# Designing a minibinder against archaeal ACR

A patch of oily side chains rewards a partner that covers it, but only if the shapes match and the polar groups at its edge are not buried without partners. ACR, a protein from Archaea, poses this problem with a site that combines helical phenylalanines with loops bearing aromatic, polar and charged residues. All structures and binding changes described here are computed, not measured.

Target sequence: MIDLFRGGTRLCTADVADTFFSRFRGLMLKSGLAEDEGLLIEYSQHLGSKSVHGFFMRFPLDLVFIDSDKRVVEIAELRQWRIYNPRADCRWVLELNAGFAERHGLKVGDVLSFSA

Starting binder, 72 residues: SPEEEMEENMKQFVENFLADMKEAVKEKKKKEGSKKSEKELEEEYMAMFAAYVGPYPGNPEAAKKLAELLKQ

Predicted starting complex, target first:
């Protein structure tokens, strides 16, 4: 697990998904997340699709899309059994509890710090 | 309609999974020099997926329909 920061303040602690199955599995079948818990998915350079699926999810998510400069470029909500296709170019997606971005003031343009 | 949207979402999910799986199999074979064929590796990923979601108690109609699409 790794910590993600905004301007020196810790936002969350996340597992990293950087293999085909871990990226695809995501948080499927999990019963929930702690408020400061997340999953950081790193996109493969060989993978054509950057869509995120909610299939087999038990709860909704906030999706925080992060570019190669570690800048938040897009934020969206993902409901169970839905697919979200990001519009922005991104290298990671950070999955968090639904409403996290609003509760913590996380916005497009924010720069994050983490060792992935 | 909600039913059409769900069916479209399921088709897109299956297409994305199969495409990503095929790319992952090519990468695994290239890097690891596996003696297994690409088809054998694909079957292993399919078996891993089926085993992982097989006990899913949530939406049995959705799970059944999804399994049918994956058998294509």
């Amino acid at each position: 697990m790794i910590d993600l920061f905004r301007g020196g303040t810790r936002l969350c602690t996340a597992d990293v998904a950087d293999t085909f199955f871990s990226r695809f599995r995501g948080l499927m079948l999990k019963s929930g997340l702690a408020e400061d818990e997340g999953l950081l998915i790193e996109y493969s350079q060989h993978l054509g699709s950057k869509s995120v699926h909610g299939f087999f999810m038990r709860f909704p998510l906030d999706l925080v899309f992060i570019d190669s400069d570690k800048r938040v470029v897009e934020i969206a909500e993902l409901r169970q059994w839905r697919i979200y296709n990001p519009r922005a170019d991104c290298r990671w997606v950070l999955e968090l509890n639904a409403g996290f971005a609003e509760r913590h003031g996380l916005k497009v343009g924010d720069v994050l710090s983490f060792s992935a | 309609s909600p039913e059409e949207e769900m069916e479209e979402n399921m088709k897109q999910f299956v297409e994305n999974f199969l495409a990503d799986m095929k790319e992952a199999v090519k990468e695994k074979k290239k890097k690891e020099g596996s003696k297994k064929s690409e088809k054998e590796l694909e079957e292993e990923y399919m078996a891993m997926f089926a085993a992982y979601v097989g006990p899913y108690p949530g939406n049995p109609e959705a799970a059944k329909k999804l399994a049918e699409l994956l058998k294509q």

The binder's first helix runs past target F20, F24, F55 and W81. Its second meets target F20, F21 and M28, while a loop and a third helix reach target F56 and W81. Every mutation is made in the binder, and each trial is compared with the working design, the best so far.

## Trial 1

With A24Y, M48K, Y52I and Y56I, the complex is predicted to be more loosely bound. In helix 2, M48 lies against target F21, and Y52 covers target F21, R25, M28 and L29 while hydrogen-bonding to the M28 backbone. Isoleucine cannot make that bond, and lysine brings charge beside a ring. The variant has no reliable placement, so the cause is uncertain, and the starting sequence remains the working design.

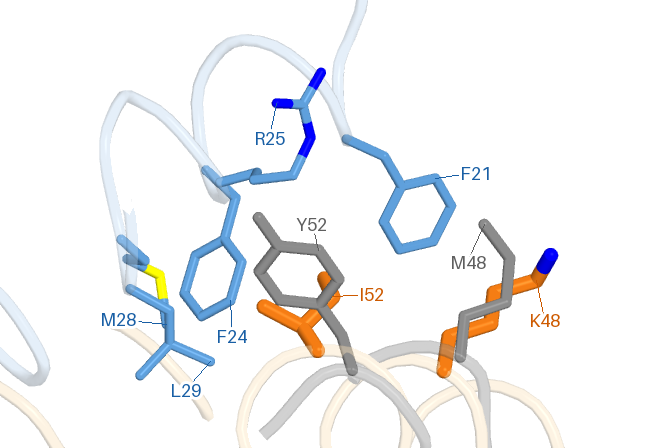
Y52I and M48K near target F21, R25, M28 and L29, with old side chains gray, new ones orange and target residues blue. Only one of the repeated predictions is pictured each time, with dashes for its possible hydrogen bonds; the description keeps to bonds found in a majority of the models.

## Trial 2

The predicted effect of N9F, E27S, V53T and L66M on binding is strongly detrimental. N9, in helix 1, touches target F55 and hydrogen-bonds to the backbone of target W81, which a phenylalanine side chain cannot do. V53T puts a hydroxyl where valine meets target F56. Either could be costly, but no dependable pose emerges to show it. The set is dropped.

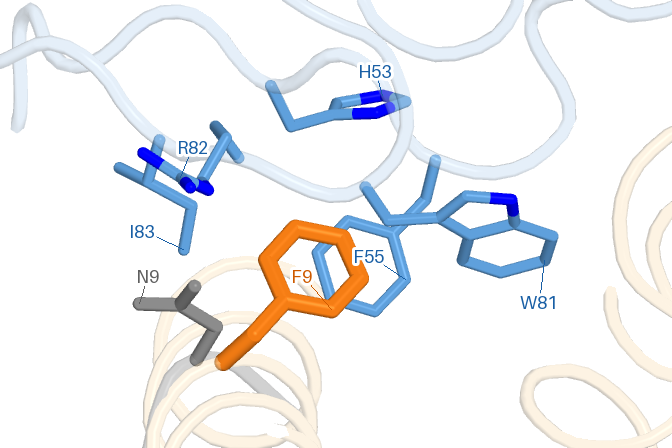
N9F near target F55 and W81, with the variant laid onto the earlier design's pose.

## Trial 3

F13M, N16R, Y45L and A62I are expected to weaken binding greatly. F13 sits among target F24, H53 and F55, and N16 hydrogen-bonds to target S51. Flexible methionine may fill the first space less firmly, and arginine may overreach the serine. With the docking unresolved, these remain inferences, and nothing is kept.

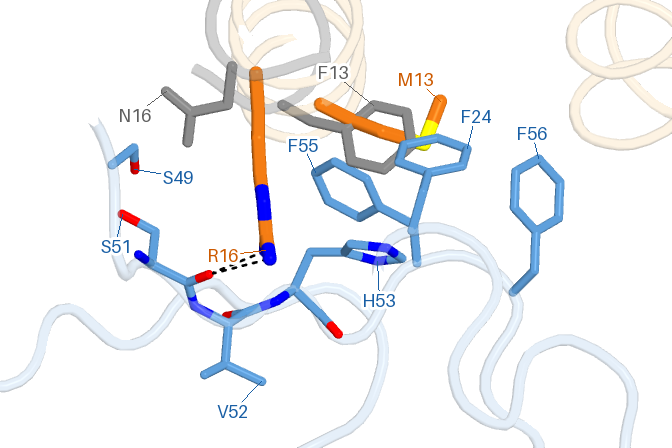
F13M and N16R near target F24, S51, H53 and F55.

## Trial 4

With Q12E, A24F, M48P and A62N, the modelled complex seems more loosely bound. A24 already reaches target F20 with only a methyl group, so a ring may crowd it. Proline at binder position 48 lacks a backbone NH and could distort helix 2 beside target F21. The new contacts are uncertain, and the working design stands.

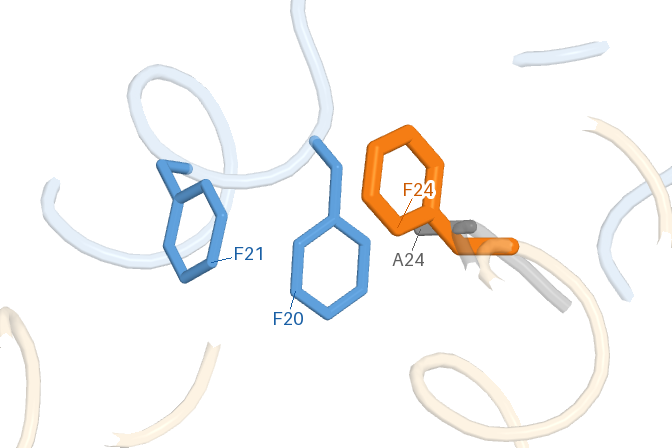
A24F beside target F20 and F21.

## Trial 5

The computed effect of M10S, Q12L, A24L and Y45I is highly unfavorable. Serine removes most of the nonpolar chain that M10 offers target F55. The mutations at binder positions 24 and 45 reshape two contacts with target F20 at once, enlarging one side chain and removing the other's ring. No trustworthy pose results, and the variant is discarded.

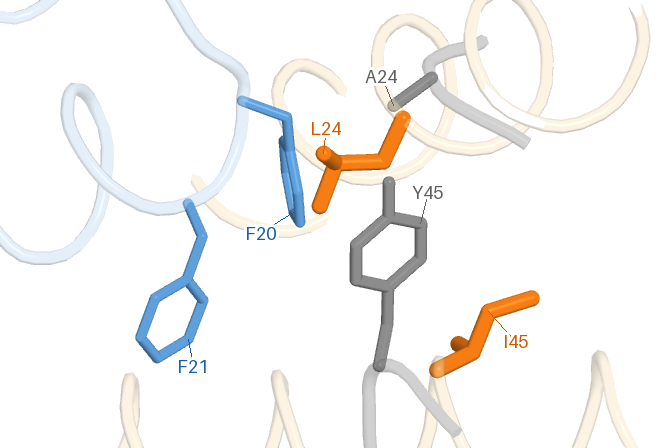
Y45I and A24L near target F20 and F21, with the variant laid onto the earlier design's pose.

## Trial 6

A24L, E27L, V53L and A63L are expected to weaken binding sharply. V53 contacts target F56, A63 grazes the same ring, and E27 just reaches target H46. Leucine suits an oily surface chemically, but it needs room, and three of these mutations add bulk to small residues. Crowding is plausible, though the arrangement is unresolved. None is retained.

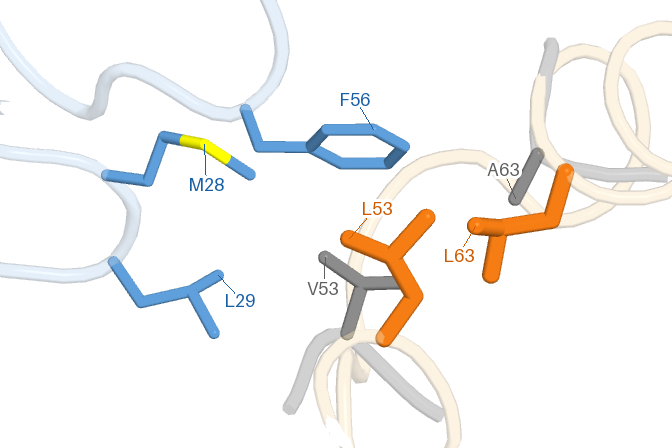
V53L and A63L near target M28, L29 and F56.

## Trial 7

With F13Y, N16Q, Y52F and Y56E, the predicted complex is much more loosely bound. Y56, in the binder's loop, covers target L29, F56 and W81, where a carboxylate would probably be poorly compensated for losing water. F13Y adds a hydroxyl among target rings, while Y52F removes one that can bond to the target backbone. The variant finds no convincing placement and is set aside.

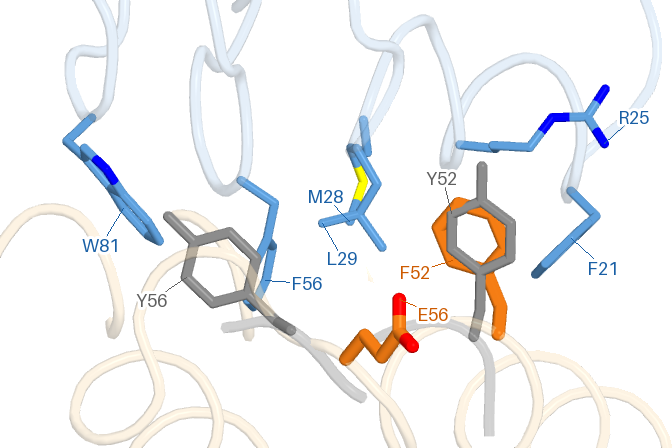
Y52F and Y56E near target M28, L29, F56 and W81.

## Trial 8

The predicted effect of E5L, F13M and M21I is severely detrimental. Leucine cannot preserve the salt bridge from E5 to target R82, and M21I places a β-branched residue, less suited to a helix, against target F20. F13M has now appeared in two losing sets, but never alone. The pose is again uncertain, and the working design is unchanged.

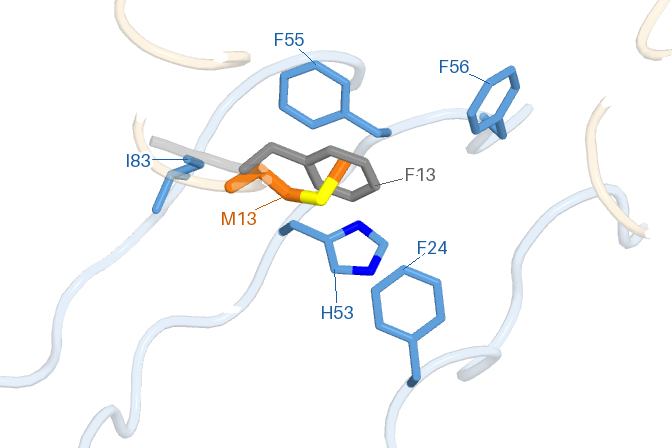
F13M among target F24, H53 and F55.

## Trial 9

N16H, D20E and A24M are expected to weaken binding considerably. D20 lies against target F20 and L47, and glutamate extends its charge by one carbon. Histidine may miss the hydrogen bond that N16 makes to target S51. No reliable structure is available to check either idea, and the set is rejected. Every enlargement of A24 has accompanied a predicted loss, suggesting limited space.

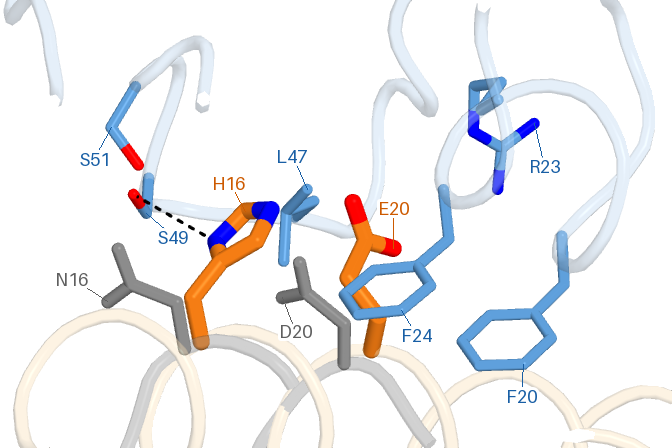
D20E and N16H near target F20, L47, S49 and S51.

## Trial 10

With F13L, M46K, Y52I and Y56A, the complex is predicted to be more tightly bound. L13 keeps the contacts with target F24, H53 and F55. I52 retains target R25 and M28 but gives up F21, L29 and the backbone hydrogen bond. A56 still touches target L29 and F56 but not W81, and binder L66 loses target F55. Binder position 46 makes no steady contact before or after.

These thinner contacts do not explain the gain, although smaller side chains may let the helices seat more comfortably. Y52I also appeared in trial 1, so its presence alone does not decide the outcome. All four mutations enter the working design.

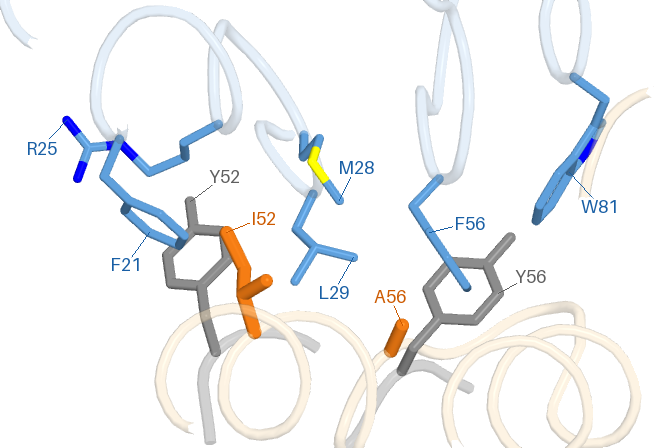
Y52I and Y56A near target R25, M28, L29, F56 and W81.

## Trial 11

The modelled effect of L13F, D20E and A63Y is strongly unfavorable. The restored F13 meets target F24, H53 and F55 just as leucine does, and E20 still meets target F20 and L47. In helix 3, however, Y63 loses the contact that alanine makes with target F56, and binder I52 loses target M28. Added bulk may disturb the fit, though no single mutation can be blamed. The trial 10 design stays.

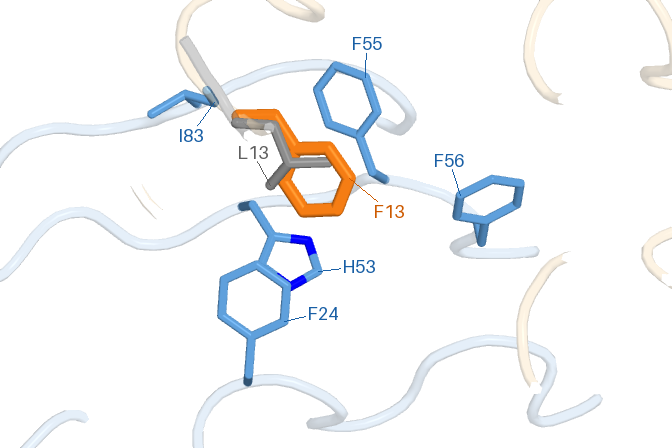
L13F among target F24, H53 and F55.

## Trial 12

M6P, Y45K, M48R and F49W are expected to weaken binding substantially. M6 rests on target W81, and proline both shortens that side chain and may strain helix 1. In helix 2, positive charges replace the partners of target F20 and F21, while a larger ring faces target F24. The binding geometry cannot be established, and the set is dropped.

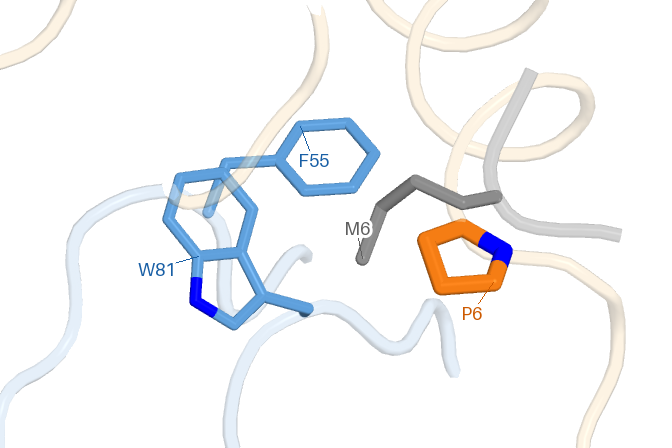
M6P near target F55 and W81.

## Trial 13

With D20N, Y45F and P55E, the predicted complex is far more tightly bound. N20 keeps target F20 and L47, adds S49, and hydrogen-bonds to the backbone of target G48 and S49. Unlike aspartate, asparagine can donate as well as accept hydrogen bonds, which plausibly suits this loop. F45 reaches target F21 as well as F20. E55 only brushes target L29, but replacing proline may relax the end of helix 2.

Neighbors adjust too. Binder N16 gains target S49, A19 gains target G48, and I52 exchanges target R25 for F24. Binder L13 loses target F24, and M21 loses target F20. The three mutations share the credit and are carried forward.

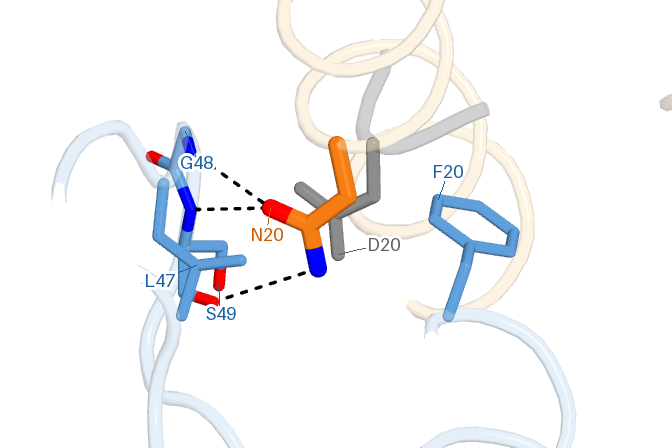
D20N beside target F20, L47, G48 and S49.

## Trial 14

The computed effect of N20P, A56V, P57A and L66A is markedly detrimental. Proline removes the amide that bonds to target G48 and S49 and could kink helix 1. The other three mutations alter residues around target F56, including L66, which loses most of its side chain. No credible pose separates these effects, so the trial 13 design remains.

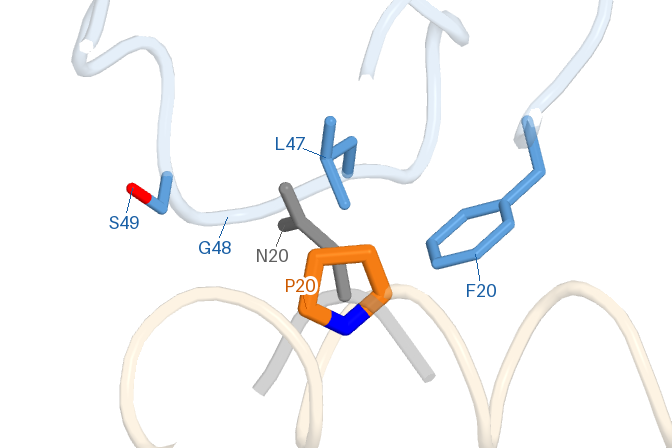
N20P beside target F20, L47, G48 and S49.

## Trial 15

L13I, F17M, A19Y and M48V are expected to weaken binding greatly. F17, in helix 1, spans target F20, F21 and F24, an aromatic cluster that methionine may cover less well. A19 sits close to target G48, possibly leaving no room for tyrosine, and isoleucine changes the shape presented to target H53 and F55. The placement is uncertain, and none is adopted.

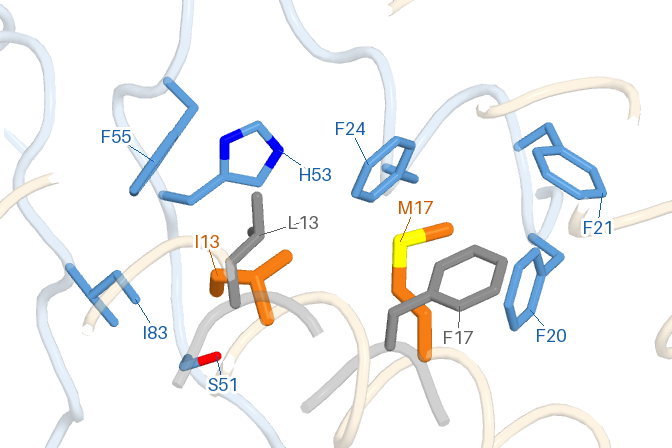
L13I and F17M near target F20, F21, F24, H53 and F55, with the variant laid onto the earlier design's pose.

## Trial 16

With S34E, M48E, N59Y and A62I, the modelled complex seems more tightly bound. In the binder's loop, Y59 reaches target F56 as well as the W81 that asparagine touches. I62 offers those same rings more nonpolar surface than alanine, although A62I also belonged to the losing set in trial 3. E48 keeps the contact with target F21, and binder position 34 has no steady contact either way.

Elsewhere, binder E55 forms a salt bridge with target R25, I52 regains that arginine, and M6 adds target F55. Fuller ring coverage and the charge pair probably both help. All four mutations are kept.

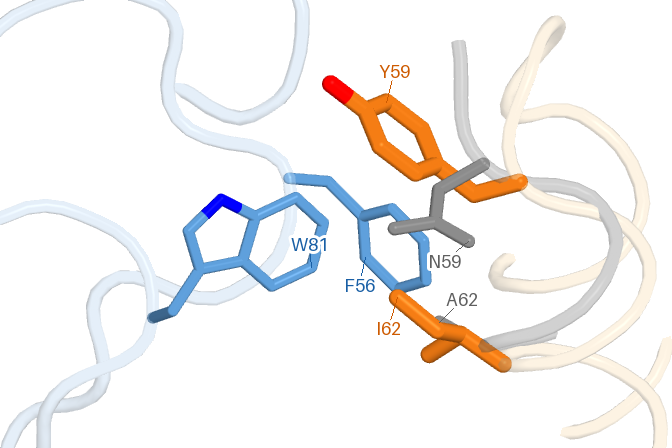
A62I and N59Y against target F56 and W81.

## What this target wants from a binder

The best design combines the mutations of trials 10, 13 and 16. It is predicted to bind far better than the starting sequence, and its interface is modelled with confidence.

Final binder: SPEEEMEENMKQLVENFLANMKEAVKEKKKKEGEKKSEKELEEEFKAEFAAIVGEAPGYPEIAKKLAELLKQ

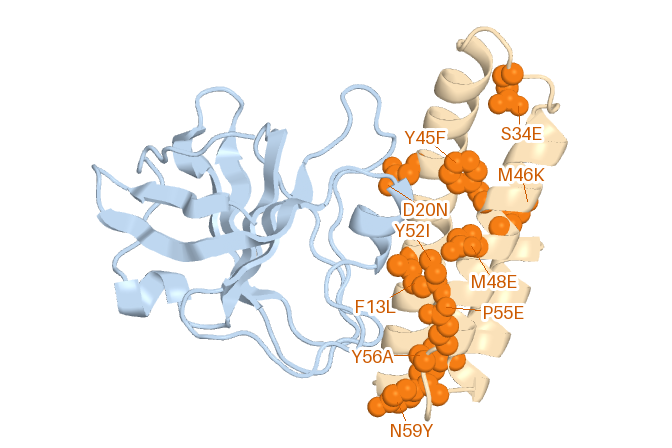
The final complex, with the target pale blue, the binder pale orange and side chains that differ from the start as orange spheres.

The predictions favor closely fitted nonpolar cover for the target's rings. Binder F17, F45 and F49 supply aromatic partners for the cluster of target F20, F21 and F24, assisted by I52. Binder M6, M10 and L13 cover target F55 with aliphatic chains. Binder Y59 and I62 span target F56 and W81, with V53, A56 and L66 also touching F56.

Around this core, the predictions favor short polar side chains and complementary charges. Binder N9 bonds to the backbone of target W81, N16 to target S51, and N20 to the backbone of target G48 and S49. Binder E5 and E55 pair with target R82 and R25.

Because the mutations came in groups, the cautions are provisional. The predictions disfavor enlarging binder A19, A24 or A63, introducing proline into the contacting helices, and placing positive charge at binder positions 45 or 48. They favor choosing each side chain for its fit to the local surface over simply adding hydrophobic bulk.